Designing a minibinder against the repressor YtrA

An arginine projects from a helix of the HTH-type transcriptional repressor YtrA from Planctomycetota, placing a positive charge beside a small nonpolar patch of alanine and valine. This site is the target for a helical minibinder of 63 residues. All structures and outcomes here are computed, and none has been confirmed by experiment.

Target sequence: MLFTIDPSNGVAIYLQIVRQIKFAIAERTLRPGQLLPSVRALSQQMTVNPNTVTRALQDLQAEGIVETLRGKGMVVCDGATATCRVQRKEIIADRIAGVLTEALSAGLSEKEVQQIVSRKLKALEGKVDVISSPAPD

Starting binder: SQEEMEDLIIETYKLALEVMRRDPDSKRRILRYIEEAFDYAEAGDFEGARARLRLVLEIVRNA

On the binder's first helix, D7 and K14 form salt bridges with target K89 and E90, respectively, while I10 and Y13 rest against target V86. On its second helix, L31, I34 and F38 cover the target from G79 to V86, and E35, D39 and E42 face target arginines R28 and R85. This binder is the initial working design, and each mutant is compared with the working design from which it is made.

The mutant L31S+D39E underperforms in silico. Binder L31 originally lies against target G79 and D39 pairs with target R28 and R85, but the mutant cannot be placed reliably. Serine gives up nonpolar surface and glutamate lengthens the acidic side chain, so either could be responsible.

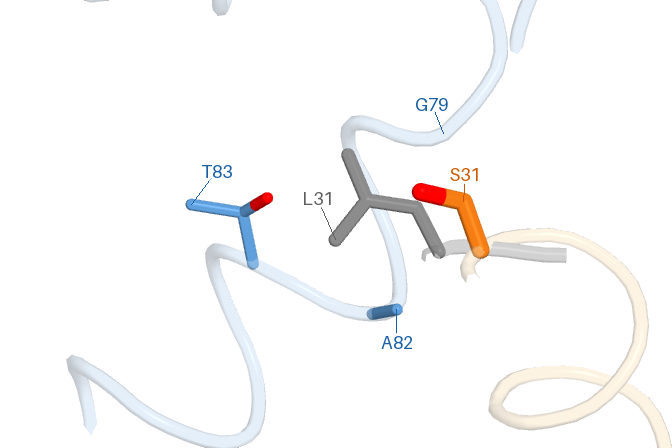
L31S is shown near target G79, A82 and T83, with the old side chain gray, the new one orange and target residues blue. The close-ups each come from a single predicted structure, whose polar contacts are dashed; only those that persist from model to model count as bonds in the text.

L31I is predicted to be strongly deleterious. The leucine's contact with target G79 gives way to an uncertain docking. Isoleucine is equally large but branches closer to the backbone, which suggests that shape matters beside this target loop.

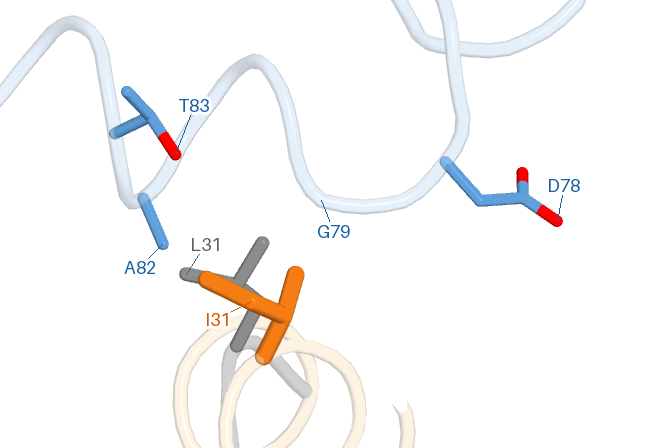
L31I is shown with target D78, G79, A82 and T83.

I10V is predicted to be neutral. Valine touches target V86 and K89 just as isoleucine does, so the extra methyl group appears dispensable. The working design keeps I10.

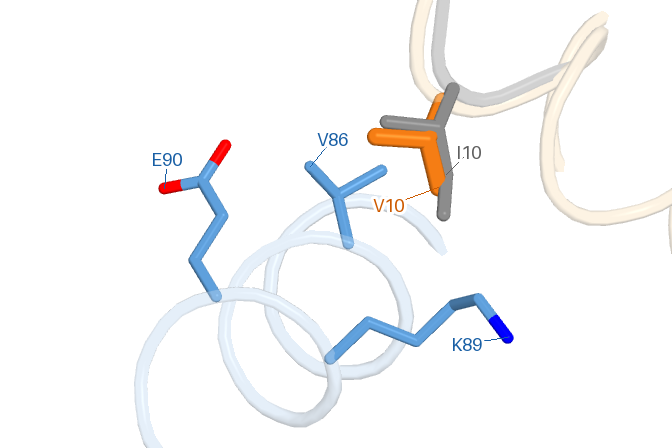
I10V appears beside target V86, K89 and E90.

E3A+R61A outperforms the working design in silico by a wide margin. Neither original residue has a lasting contact with the target. Afterward, A3 on the first helix only grazes target K89, and A61 on the third still has no partner, so these contacts do not explain the gain. Both mutations are carried forward.

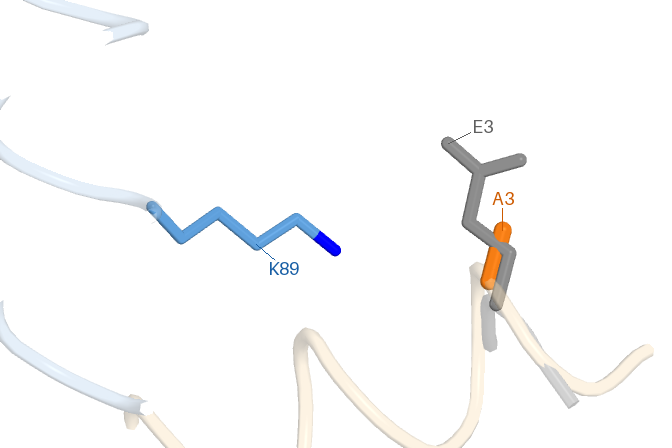
E3A is drawn with target K89.

I34Q+F38L is predicted to be very harmful. Binder I34 normally covers target A82, and the F38 ring lies on target R85 and V86, whereas the mutant has no dependable bound arrangement. A polar amide and a smaller side chain may both suit this patch poorly, but their effects cannot be separated.

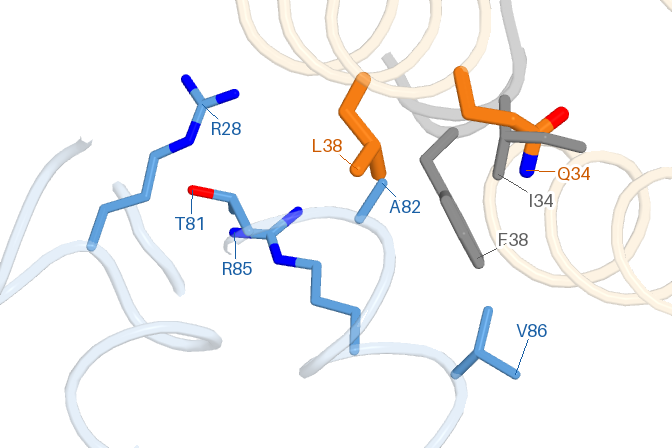
I34Q and F38L are shown with target R28, T81, A82, R85 and V86.

With Y13L+L31F, the binder greatly underperforms in silico. In the working design, Y13 touches target V86, and L31 now meets target A82 as well as G79. The mutant's position is unresolved, perhaps because one aromatic ring is lost over the valine or because another crowds the loop.

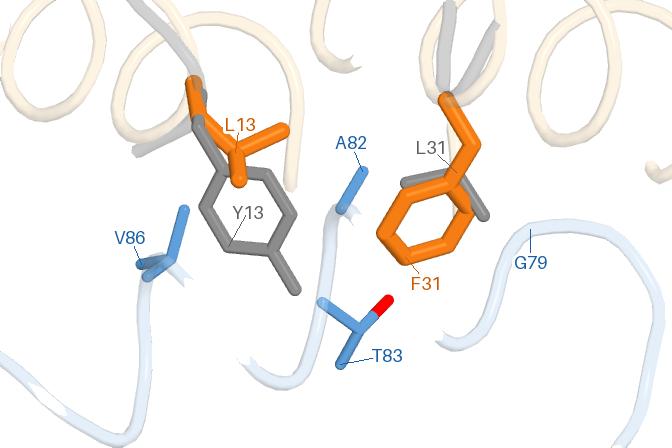
Y13L and L31F are laid onto the earlier design's pose near target G79, A82, T83 and V86.

E6L+D39H is predicted to be highly deleterious. At this stage binder E6 forms a salt bridge with target K89, and D39 with target R28. Both negative charges disappear and no convincing complex emerges, plausibly because the binder complements this basic surface less well, though neither mutation is tested alone.

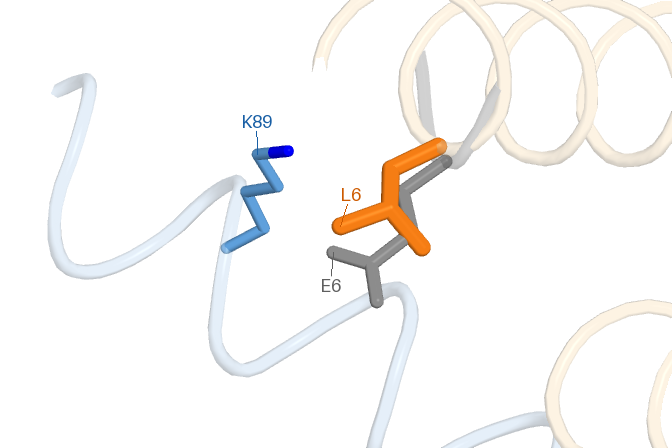
E6L is overlaid on the earlier design's pose beside target K89.

E35K+F38I underperforms severely in silico. Binder E35 ordinarily pairs with target R28 and leans on T81, while F38 covers target R85 and V86. The mutant finds no clear footing. Lysine may be repelled by the arginines, and isoleucine lacks the flat face of the ring.

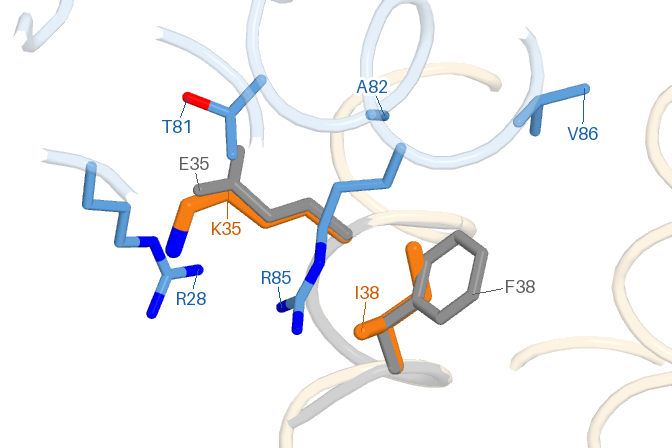
E35K and F38I are laid onto the earlier design's pose with target R28, T81, A82, R85 and V86.

The single mutation I34W is predicted to be very harmful. Isoleucine fits against target A82, but with tryptophan the docking becomes unreliable. A small alanine lets two helices approach closely, so there is probably too little room for an indole ring.

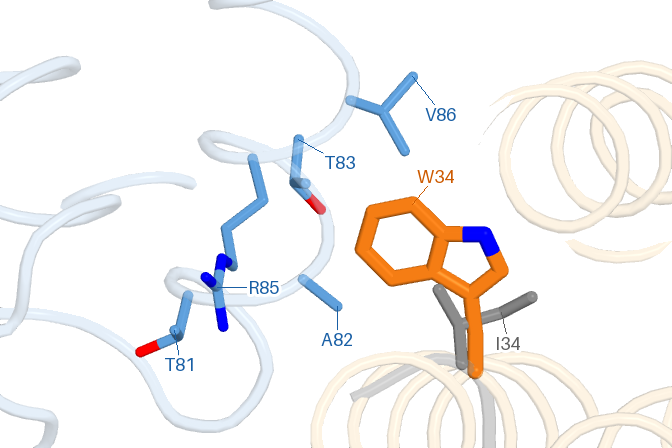
I34W is overlaid on the earlier design's pose among target T81, A82, T83, R85 and V86.

L31V+E42K is predicted to be strongly deleterious. It alters the binder's packing against target G79 and A82 and removes the acid that pairs with target R85, leaving no trustworthy model of the complex. Valine branches early like isoleucine, and lysine brings like charges together. Either could account for the loss.

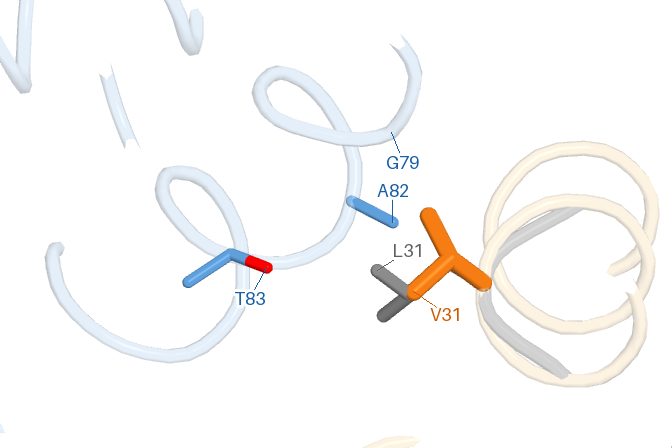
L31V is laid onto the earlier design's pose near target G79, A82 and T83.

On its own, F38I underperforms heavily in silico. With the ring removed from target R85 and V86, the binder has no well-defined placement. Hydrophobicity alone thus seems insufficient, perhaps because it takes a broad ring to span the arginine's flank and the valine.

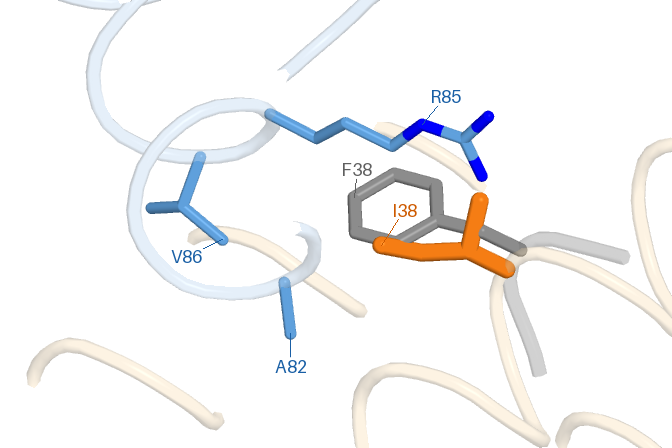
F38I is shown with target A82, R85 and V86.

E35D is predicted to be beneficial. Aspartate keeps the glutamate's salt bridge to target R28 and its contact with T81, and it adds a salt bridge and a backbone hydrogen bond to target R85. The shorter side chain apparently holds the carboxylate where both arginines can reach it. E35D joins the working design.

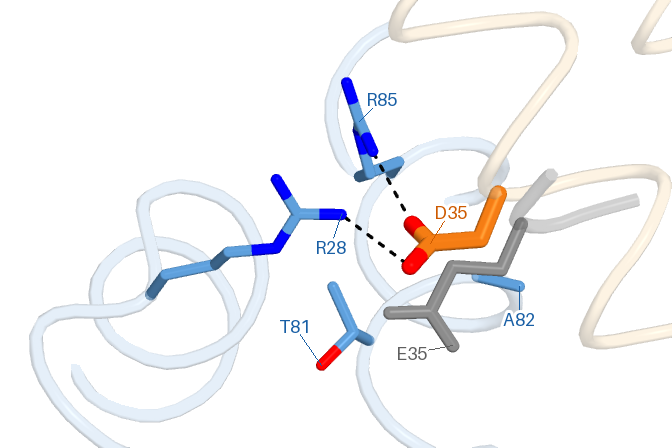
E35D is drawn with target R28, T81, A82 and R85.

F38R is predicted to be highly harmful. The phenylalanine's packing on target R85 and V86 is replaced by no credible interface. Arginine also has a flat end, but it would probably put an unwelcome positive charge next to target R85.

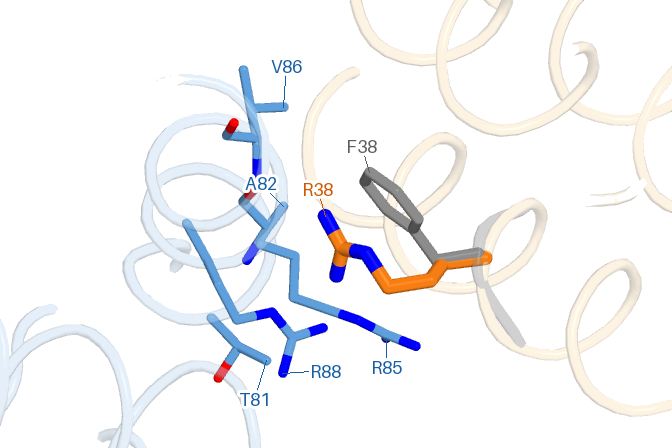
F38R is overlaid on the earlier design's pose with target T81, A82, R85, V86 and R88.

E6V+K14H outperforms the working design in silico. Binder position 6 trades its salt bridge with target K89 for a glancing touch, and position 14 trades its salt bridge with target E90 for a hydrogen bond. Elsewhere, binder D35 gains contact with target A82. These salt bridges seem dispensable, although the gain cannot be assigned to either mutation. Both are kept.

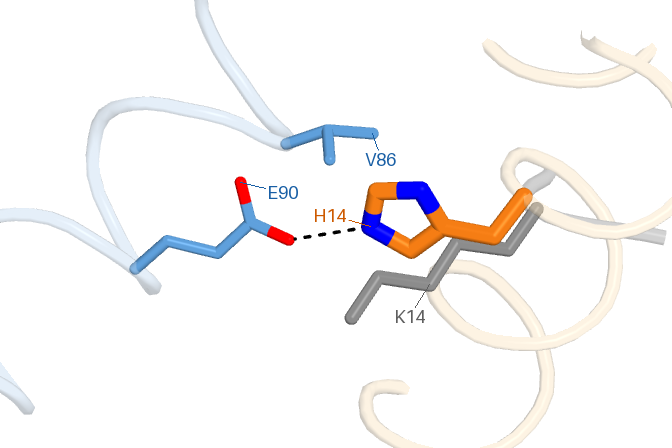
K14H appears beside target V86 and E90.

Y13V+L31K is predicted to be severely deleterious. Binder Y13 rests on target V86 and L31 on target G79 and A82, but the mutant's contacts cannot be established. Valine may be too short to replace tyrosine, and lysine would bring a charge to a largely nonpolar spot.

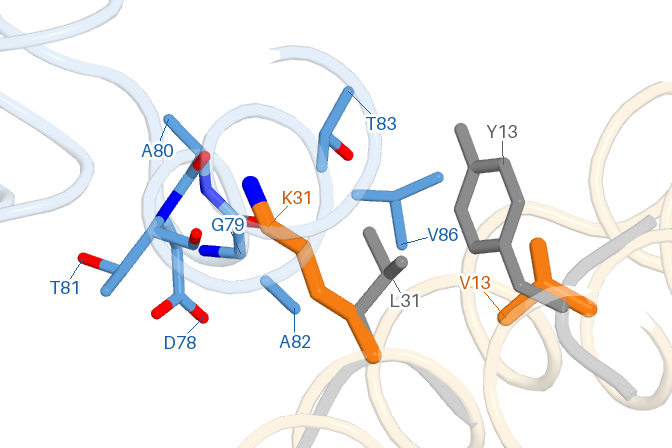
Y13V and L31K are laid onto the earlier design's pose near target D78 through T83 and V86.

D35N+F38V greatly underperforms in silico. Asparagine removes the charge that engages target R28 and R85, and valine offers much less surface to target R85 and V86. No reliable docking remains. Loss of the ring could be enough by itself, so the cost of D35N is unknown.

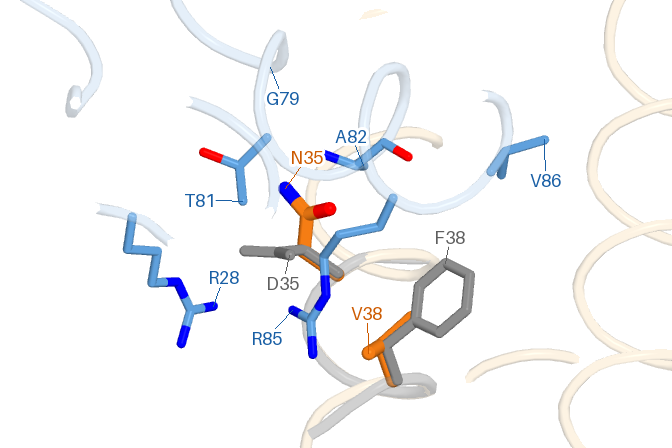
D35N and F38V are overlaid on the earlier design's pose with target R28, G79, T81, A82, R85 and V86.

F38H+E42Q is predicted to be very harmful. Both original residues meet target R85, F38 by packing and E42 through a salt bridge, and the mutant's placement is uncertain. Histidine's smaller, more polar ring may be a poor substitute, or the missing charge may matter.

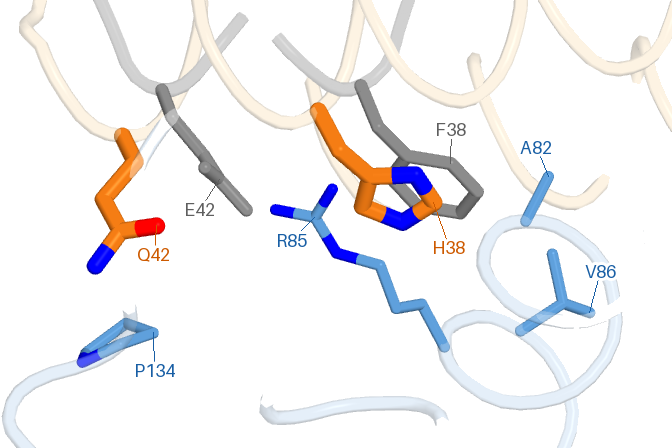
F38H and E42Q are shown with target A82, R85, V86 and P134.

The best design overall carries E3A+E6V+K14H+E35D+R61A. It far outperforms the starting binder in silico, and its interface is predicted with confidence.

Final binder: SQAEMVDLIIETYHLALEVMRRDPDSKRRILRYIDEAFDYAEAGDFEGARARLRLVLEIVANA

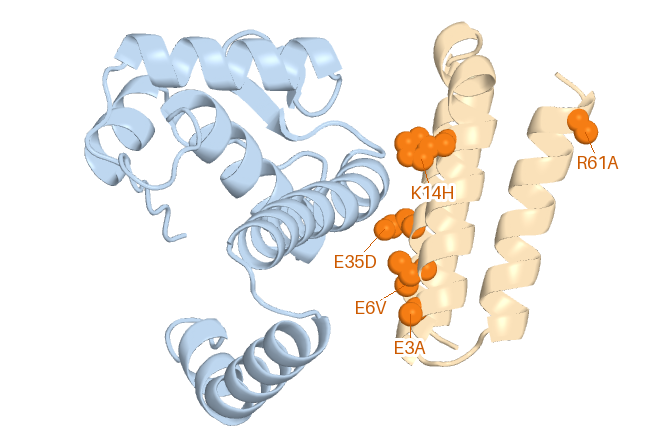
The whole final complex shows the target in pale blue and the binder in pale orange, with side chains that differ from the start as orange spheres.

Against this target, the predictions favor a helix that combines closely fitted nonpolar side chains with a row of acids. They favor leucine at binder position 31 over target G79 and A82, isoleucine at 34 against target A82, and phenylalanine at 38 across target R85 and V86. Aspartate is preferred to glutamate at 35, where it reaches both target R28 and R85. Binder D39 and E42 complete the acidic row, although neither is changed in isolation.

The first helix appears more tolerant. Binder D7 pairs with target K89, Y13 and either isoleucine or valine at 10 cover target V86, and V6 and H14 are favored as a pair, as are alanines at 3 and 61. The predictions argue against early branching at 31, great bulk at 34 and replacing the phenyl ring at 38, and they suggest avoiding positive charge opposite the target's arginines.